# Mutating a minibinder against a DUF3237 protein

The target was a DUF3237 domain-containing protein from Actinomycetes.

Target sequence: MKLEERFTIQIKVGEVADVGVGPAGLRRFVQAASGTIKGAGLDAALLSGGGDWLVAGPDGHARADIRYTAVTADGAHLYIQGSGLIELNEATQAAIGAGQPSDFGDHYLRIVFSIETGDSRYAWLNTTVFVSEGRFREGGAIEYVVSSVN

Starting binder sequence: NDSEEVERFAEEMRRKIRRLLREGEFNKVGYYLFIIVGEMRKHPKDSPLFKRAQEVKLELLAEYKEYKRRQ

Predicted starting complex, target first:
Amino acid sequence: MKLEERFTIQIKVGEVADVGVGPAGLRRFVQAASGTIKGAGLDAALLSGGGDWLVAGPDGHARADIRYTAVTADGAHLYIQGSGLIELNEATQAAIGAGQPSDFGDHYLRIVFSIETGDSRYAWLNTTVFVSEGRFREGGAIEYVVSSVN
Amino acid sequence: NDSEEVERFAEEMRRKIRRLLREGEFNKVGYYLFIIVGEMRKHPKDSPLFKRAQEVKLELLAEYKEYKRRQ
């Protein structure tokens, strides 16, 4: 099998809520205040209500629990779910705490995405496994470069 | 009071992180840095308590970088 780069997801972080230590671990909600999906024929914007309900682990990794809804410029609705690992190191903590950018090589940040739609123009999304690597951009933004597993 | 709570928190984080650094457990240090960021966010960004928590984070981050450089 081989990876083919398809599109980029860009997220502007909004509210952050520290749920704290509960039965499932140390949880934090990171709101996706807005965002875009561009590439491979996609041109979409995120609807409100999405985010990442991540759980930080004492092994120095957080487990992402991502949900987004998006609408393409031509009116298709997309449901997006992501899970994966976020290394908790000096680069990610500088990015989160101080808004400093990072690059892909600064940390292990890997999210597996699934995408669903009832729109036949984008039906190929329903039958594709997506993997991604992420980095932080200026001003509290997150960028995922997303590849299809072919 | 809030200032005393932040100082007790800071002392606890210093103790935990410095021990992990001496033991070479660098991956586990990130978890406690994550906790410090959460403590910062409890306070308004321009408040003395936010700034104090941020200073603790920067202090411990500098120690982390120094330990890793010496490896």

All structures and binding effects described here came from computation, not measurement.

Round 1. We began with K28→F and K65→H. The binder's K28, in helix 2, grazed target P58, and its K65, in helix 3, rested against target E90. The substitutions were predicted to reduce affinity greatly, so the starting sequence remained the working design. No reliable bound structure emerged, and neither mutation could be singled out as the cause.

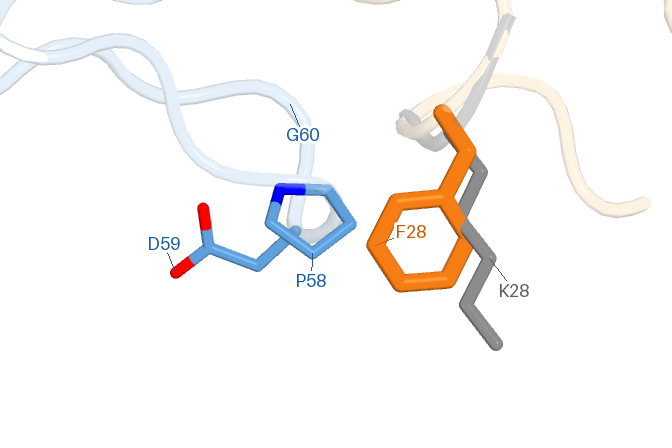
K28→F, overlaid on the earlier design's pose near target P58, D59 and G60, with the old side chain gray, the new one orange and target residues blue. The close-ups each come from a single predicted structure, whose polar contacts are dashed; the text counts only contacts that most of the models share.

Round 2. Next came R41→S in helix 2. The arginine lay against target V16 and hydrogen-bonded to the backbone of target I96. The binder bearing serine was predicted to engage the target less tightly than the working design, and was dropped. Its placement was uncertain, but serine was probably too short to cover V16.

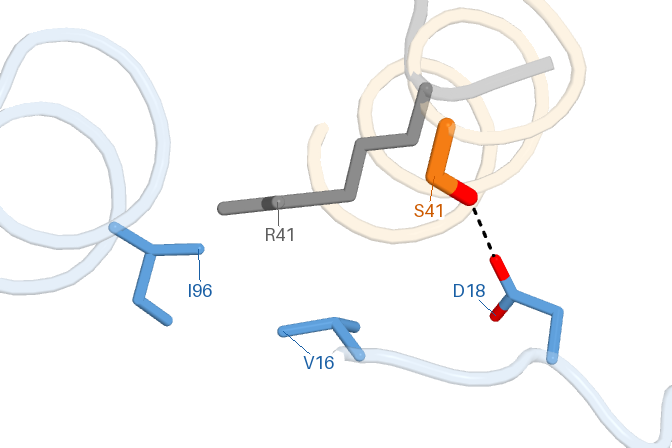
R41→S with target V16, D18 and I96.

Round 3. Y64→F removed the hydroxyl from a helix 3 ring that touched target E90. With this mutation, the binder likely ranked alongside the working design, which stayed unchanged. The phenylalanine met target N89 and E90, suggesting that the ring made the useful contact and the hydroxyl added little.

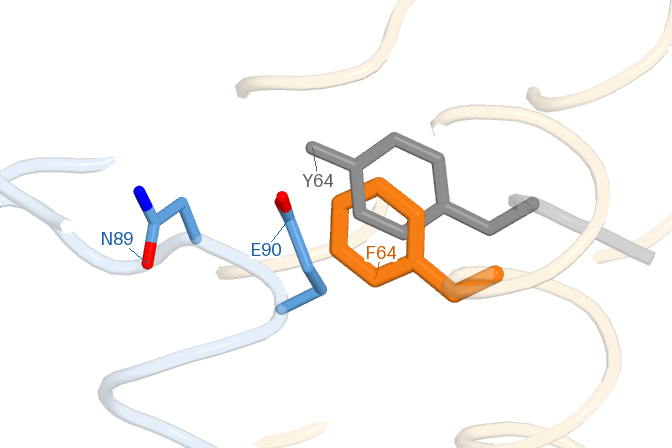
Y64→F with target N89 and E90.

Round 4. L61→F and Y64→W enlarged two helix 3 residues that both leaned on target E90. The pair reduced predicted affinity and was set aside. The complex could not be modelled with confidence, though two larger rings so close together may have crowded this edge of the target.

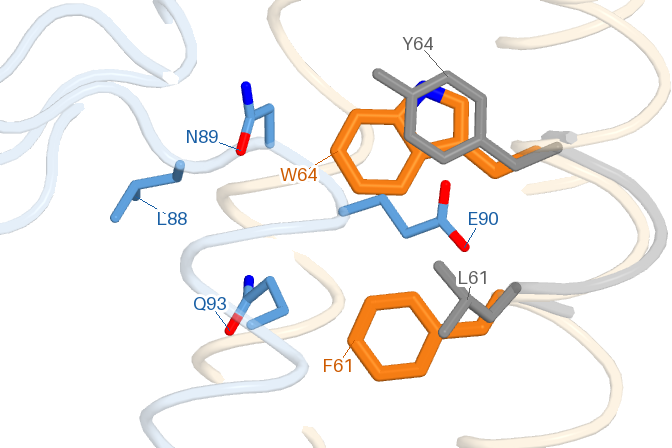
Y64→W and L61→F with target L88, N89, E90 and Q93.

Round 5. K57→F replaced a helix 3 lysine that only brushed target Q93, G97 and A98. This binder was predicted to engage the target far more tightly, and it became the working design. The ring settled against Q93 and G97, while binder N27, L61 and Y64 picked up target D59, A94 and N89, respectively. Glycine leaves a bare patch on a helix, and a flat, nonpolar ring probably covered G97 better than a flexible, charged chain.

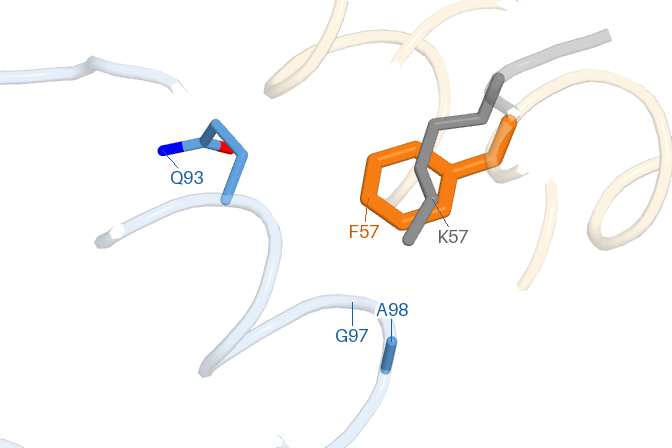
K57→F with target Q93, G97 and A98.

Round 6. We then tried G30→F and Q54→L. Binder G30, in helix 2, lay just within reach of target L88 and Q93, and binder Q54, in helix 3, skimmed target G97. With these mutations, the binder likely ranked far below the working design, and we kept neither. L54 still hardly met the target. F30 reached target L88, N89, E90 and Q93, but binder Y64 lost its contacts and binder F34 lost its backbone hydrogen bond to Q93. The new ring may have displaced its neighbours.

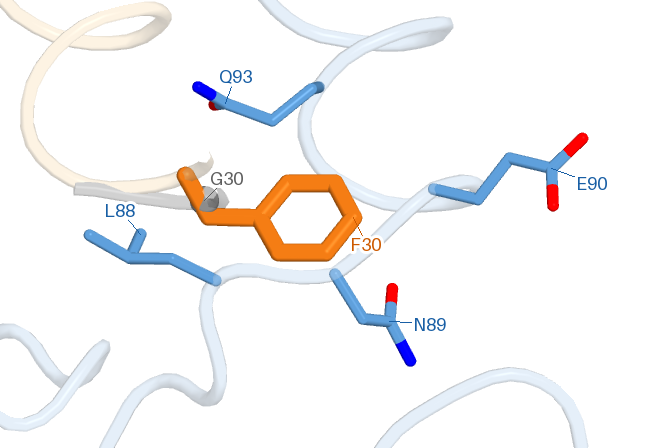
G30→F with target L88, N89, E90 and Q93.

Round 7. V37→I was paired with Y64→F. The helix 2 valine touched target G97, and the tyrosine now touched target N89 and E90. The substitutions enhanced predicted affinity, and both entered the working design. F64 kept the same partners, I37 extended to target I96, and binder N27 gained a hydrogen bond to the backbone of target D59. Since Y64→F had looked neutral earlier, the extra nonpolar reach of I37 was the likelier cause, although it was never tested alone.

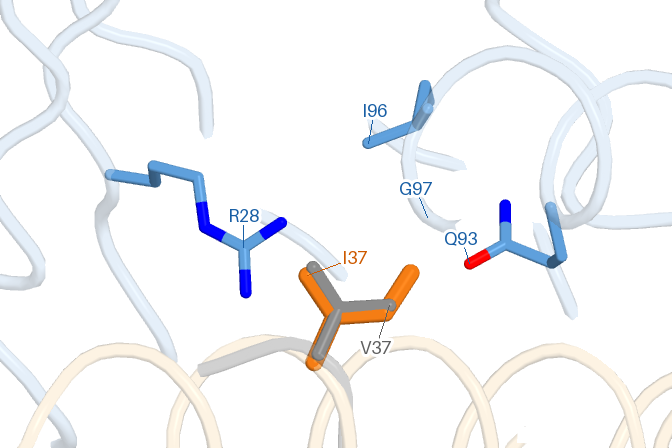
V37→I with target R28, Q93, I96 and G97.

Round 8. N27→G came with Q54→R. Binder N27, in helix 2, sat against the target's D59 and G60 and hydrogen-bonded to the D59 backbone, while binder Q54 had no lasting contact. The variant was predicted to engage the target about as tightly as the working design, which we retained. G27 only skimmed the target and R54 found no steady partner, so the hydrogen bond appeared dispensable.

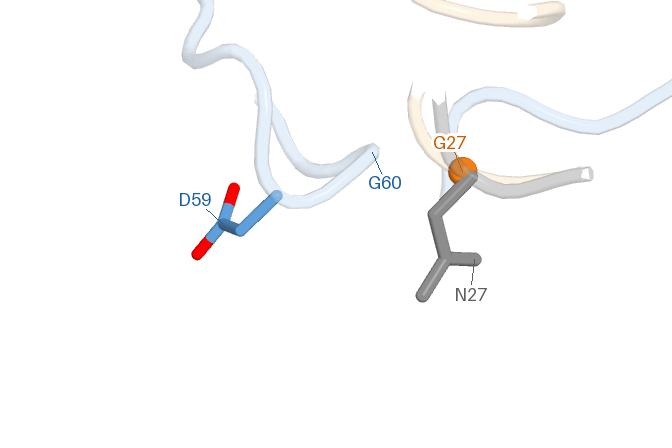
N27→G with target D59 and G60.

Round 9. K65→I replaced a lysine that lay against target E90 and hydrogen-bonded to target Q100. With isoleucine, the binder likely ranked alongside the working design, so the lysine stayed. I65 kept the E90 contact without the hydrogen bond, which may have been worth little because water competes for such bonds at the surface.

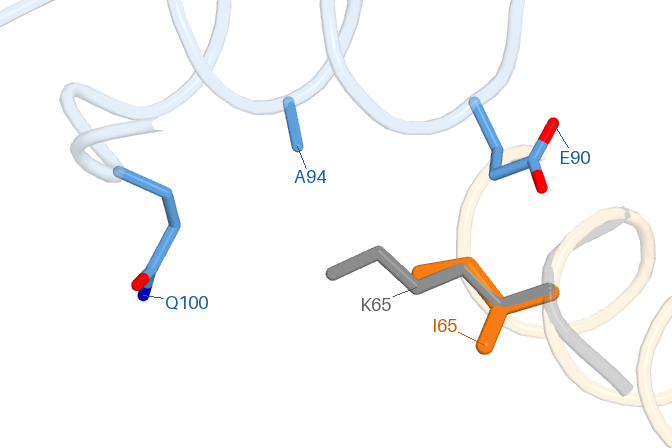
K65→I with target E90, A94 and Q100.

Round 10. F57→Y added a hydroxyl to the ring covering target Q93 and G97. The substitution reduced predicted affinity and was not kept. Y57 still touched G97 and hydrogen-bonded to the Q93 backbone, but it lay less snugly against Q93, and binder N27 lost its bond to target D59. The new hydrogen bond probably did not repay the cost of taking a hydroxyl out of water and disturbing the fit.

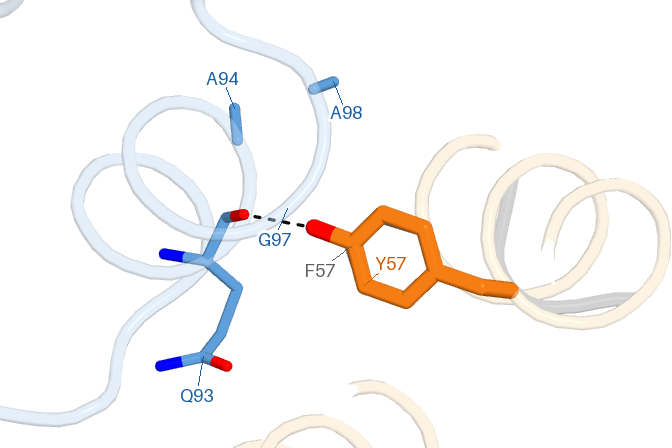
F57→Y with target Q93, A94, G97 and A98.

Round 11. L61→Y changed a leucine nestled against target E90 and A94. This binder was predicted to engage the target far less tightly than the working design, and was discarded. Y61 had the same partners, but binder N27 came away from target D59 and binder F64 from target N89. The larger side chain seemed to shift the binder on the target.

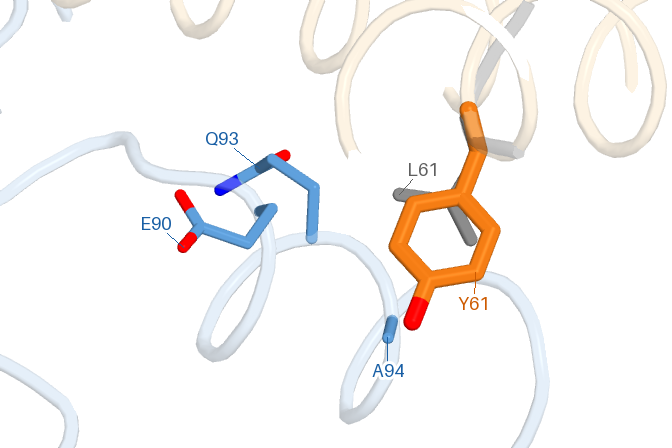
L61→Y with target E90, Q93 and A94.

Round 12. Next were N27→Q and K68→N. Binder N27 held target D59 and G60, and binder K68, in helix 3, formed a salt bridge with target E90. With both mutations, the binder likely ranked below the working design, so neither was adopted. Q27 merely touched D59, and N68 offered E90 a hydrogen bond in place of the salt bridge. Given round 8, the lost charge pairing or the extra length at position 27 seemed more plausible causes than the lost bond to D59.

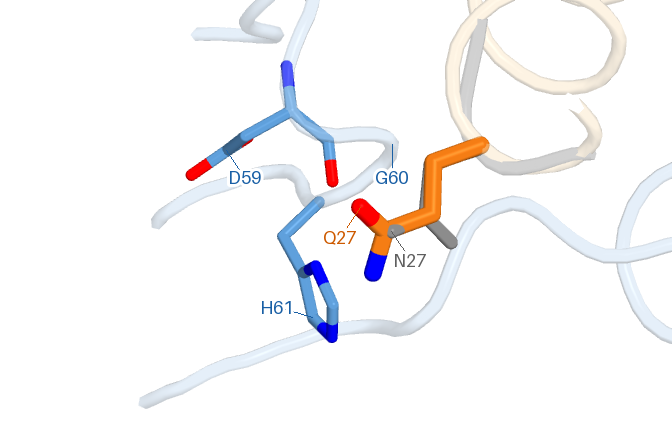
N27→Q with target D59, G60 and H61.

Round 13. Y31→E was combined with L61→Y. The binder's Y31, in helix 2, spread across target L26, A56, G57 and P58, and its L61 met target E90 and A94. The substitutions sharply reduced predicted affinity and were dropped. No dependable complex was obtained. A carboxylate would be an awkward match for that nonpolar patch, but L61→Y alone had already done comparable damage.

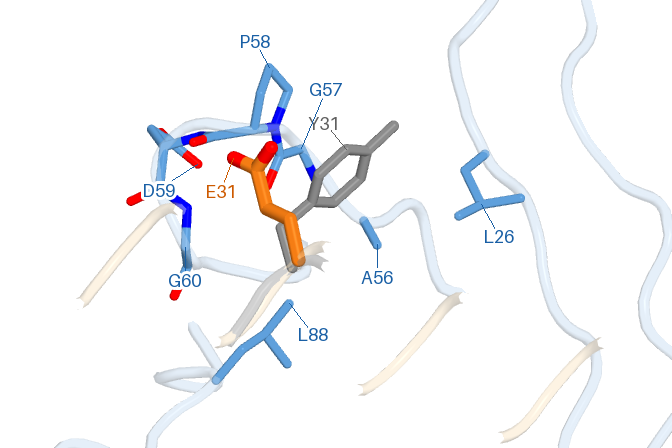
Y31→E, overlaid on the earlier design's pose near target L26, A56, G57 and P58.

Round 14. F57→W put a larger ring in place of the one on target Q93 and G97. The binder bearing tryptophan was predicted to engage the target far less tightly than the working design, so F57 stayed. W57 kept both partners and added target A98. The contacts did not explain the loss, though the indole may have been too bulky to sit comfortably.

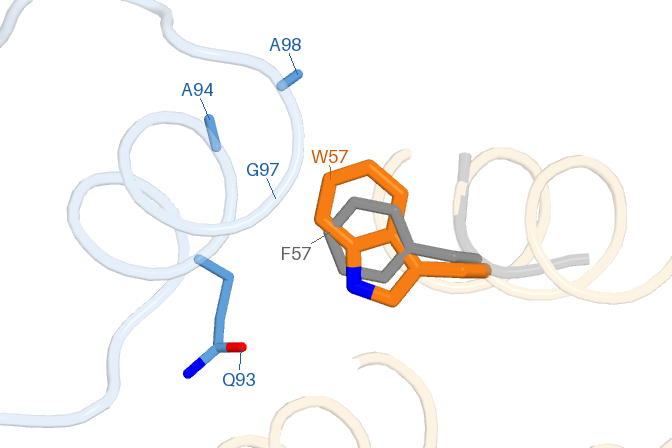
F57→W with target Q93, A94, G97 and A98.

Round 15. F34→Y altered a helix 2 residue surrounded by target L26, R28, L54, A56 and L88, with backbone hydrogen bonds to target R28 and Q93. With tyrosine, the binder likely ranked alongside the working design, which stayed as it was. Y34 preserved those bonds and gave up L26 while gaining contact with target Q93 and I96. The site apparently accepted either ring.

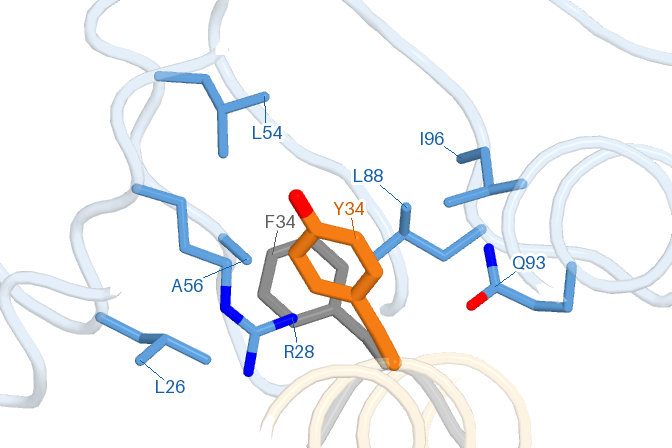
F34→Y with target L26, R28, L54, A56, L88, Q93 and I96.

Round 16. Y31→M and L61→V made two residues smaller, the first covering target L26, A56, G57 and P58, the second target E90 and A94. The substitutions reduced predicted affinity and were not carried forward. M31 no longer reached L26 or A56, and V61 fell short of A94. Both stayed nonpolar, so lost coverage was the likely reason, though their shares could not be separated.

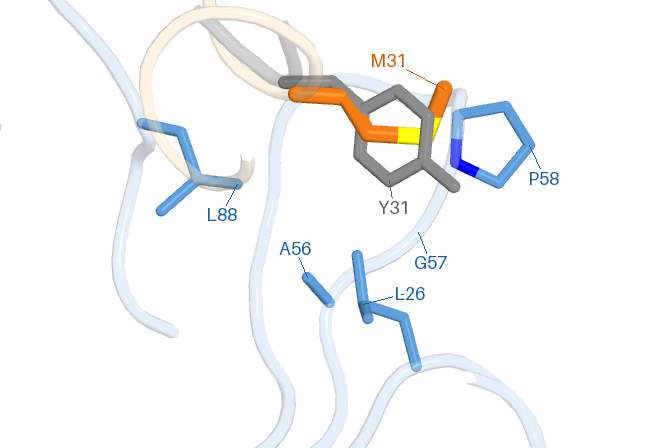
Y31→M with target L26, A56, G57, P58 and L88.

Round 17. G24→L, R41→I and A53→L came together. Binder G24, in a loop, and A53, in helix 3, had no lasting target contact. Binder R41 touched target V16 and now sat near the like charge of target R28. This binder was predicted to engage the target more tightly, and it became the working design. I41 lay along the target strand at V16, A17 and D18, and binder F34 traded target L26 for Q93 and I96. Removing the repulsion while keeping more nonpolar bulk than serine may have helped. Both leucines stayed off the target, but could have contributed through the binder's fold.

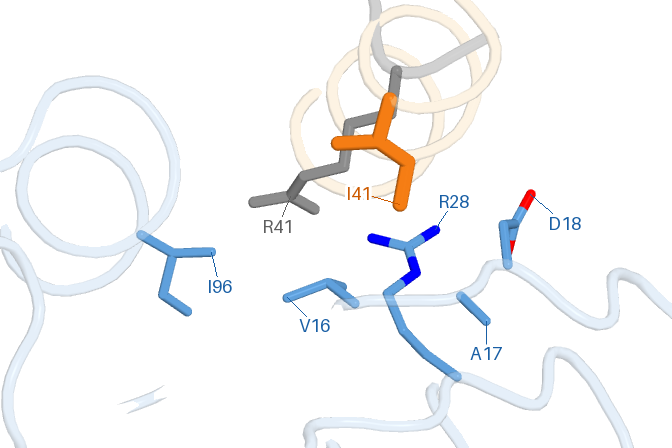
R41→I with target V16, A17, D18, R28 and I96.

Round 18. We tried N27→F, F34→L and K68→R. Binder N27 held target D59 and G60, F34 filled the site lined by target R28, L54, A56, L88, Q93 and I96, and K68 paired with target E90. With these mutations, the binder likely ranked far below the working design, and none was kept. R68 preserved the salt bridge, but F27 touched only D59 and L34 only R28. Emptying the site around position 34 was the most plausible cause, although that mutation was not isolated.

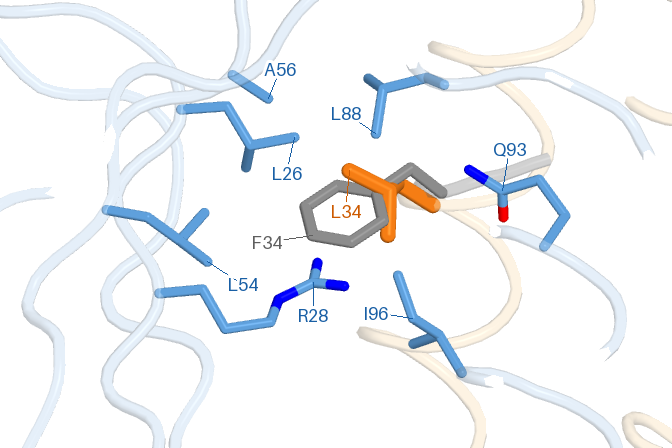
F34→L with target L26, R28, L54, A56, L88, Q93 and I96.

Round 19. M40→T was paired with F57→N. Binder M40, in helix 2, grazed target G97, and F57 covered target Q93 and G97. The substitutions reduced predicted affinity, and the working design stood. T40 had no steady contact, N57 scarcely reached G97, and binder F34 lost target I96. The smaller, polar side chains probably left the patch around G97 uncovered.

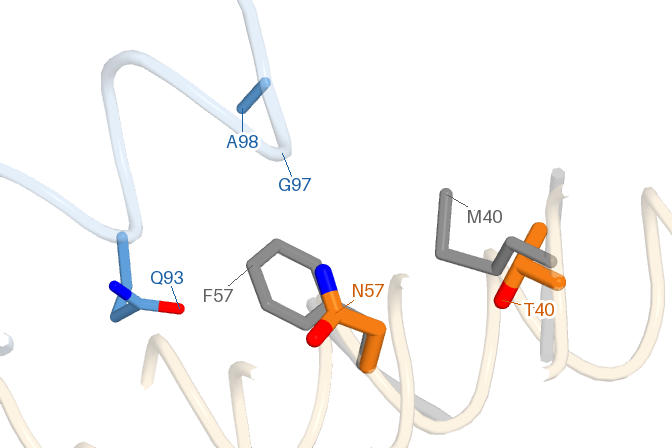
F57→N and M40→T with target Q93, G97 and A98.

The best design overall was the one from round 17, carrying G24→L, V37→I, R41→I, A53→L, K57→F and Y64→F. Its interface was modelled with confidence, and it was predicted to bind far better than the starting design.

Final binder sequence: NDSEEVERFAEEMRRKIRRLLRELEFNKVGYYLFIIIGEMIKHPKDSPLFKRLQEVFLELLAEFKEYKRRQ

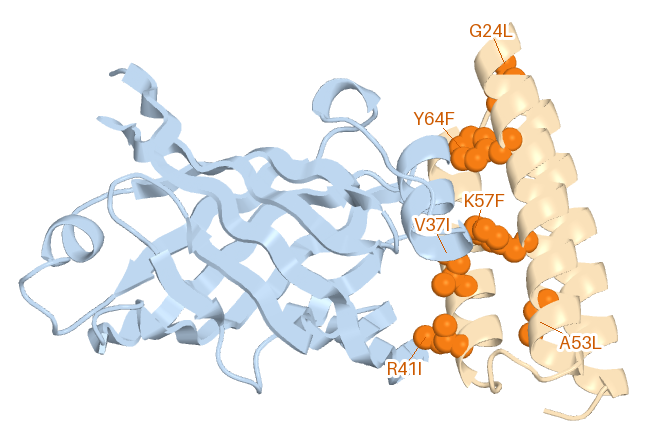
The final complex, with the target pale blue, the binder pale orange and side chains that differ from the start as orange spheres.

So what did this target want? The predictions favored nonpolar side chains of well-matched size on binder helices 2 and 3. The clearest preference was for phenylalanine at binder position 57, over target Q93 and G97. Position 34 suited phenylalanine or tyrosine, among target R28, L54, A56 and L88. On evidence from combined mutations, the predictions also favored tyrosine at 31 over target L26 and A56 to P58, and isoleucines at 37 and 41 against target I96 and V16, respectively.

Around target E90, the favored binder residues were leucine at 61, phenylalanine or tyrosine at 64 and, less certainly, a positive charge at 68. The hydrogen bonds from binder positions 27 and 65 appeared optional.

The predictions argued against tyrosine or tryptophan at binder position 57, tyrosine at 61 and serine at 41, and more tentatively against bulk at 30 or smaller residues at 31, 34 and 61. They favored filling each site without crowding it, since an added contact or hydrogen bond did not reliably improve predicted binding.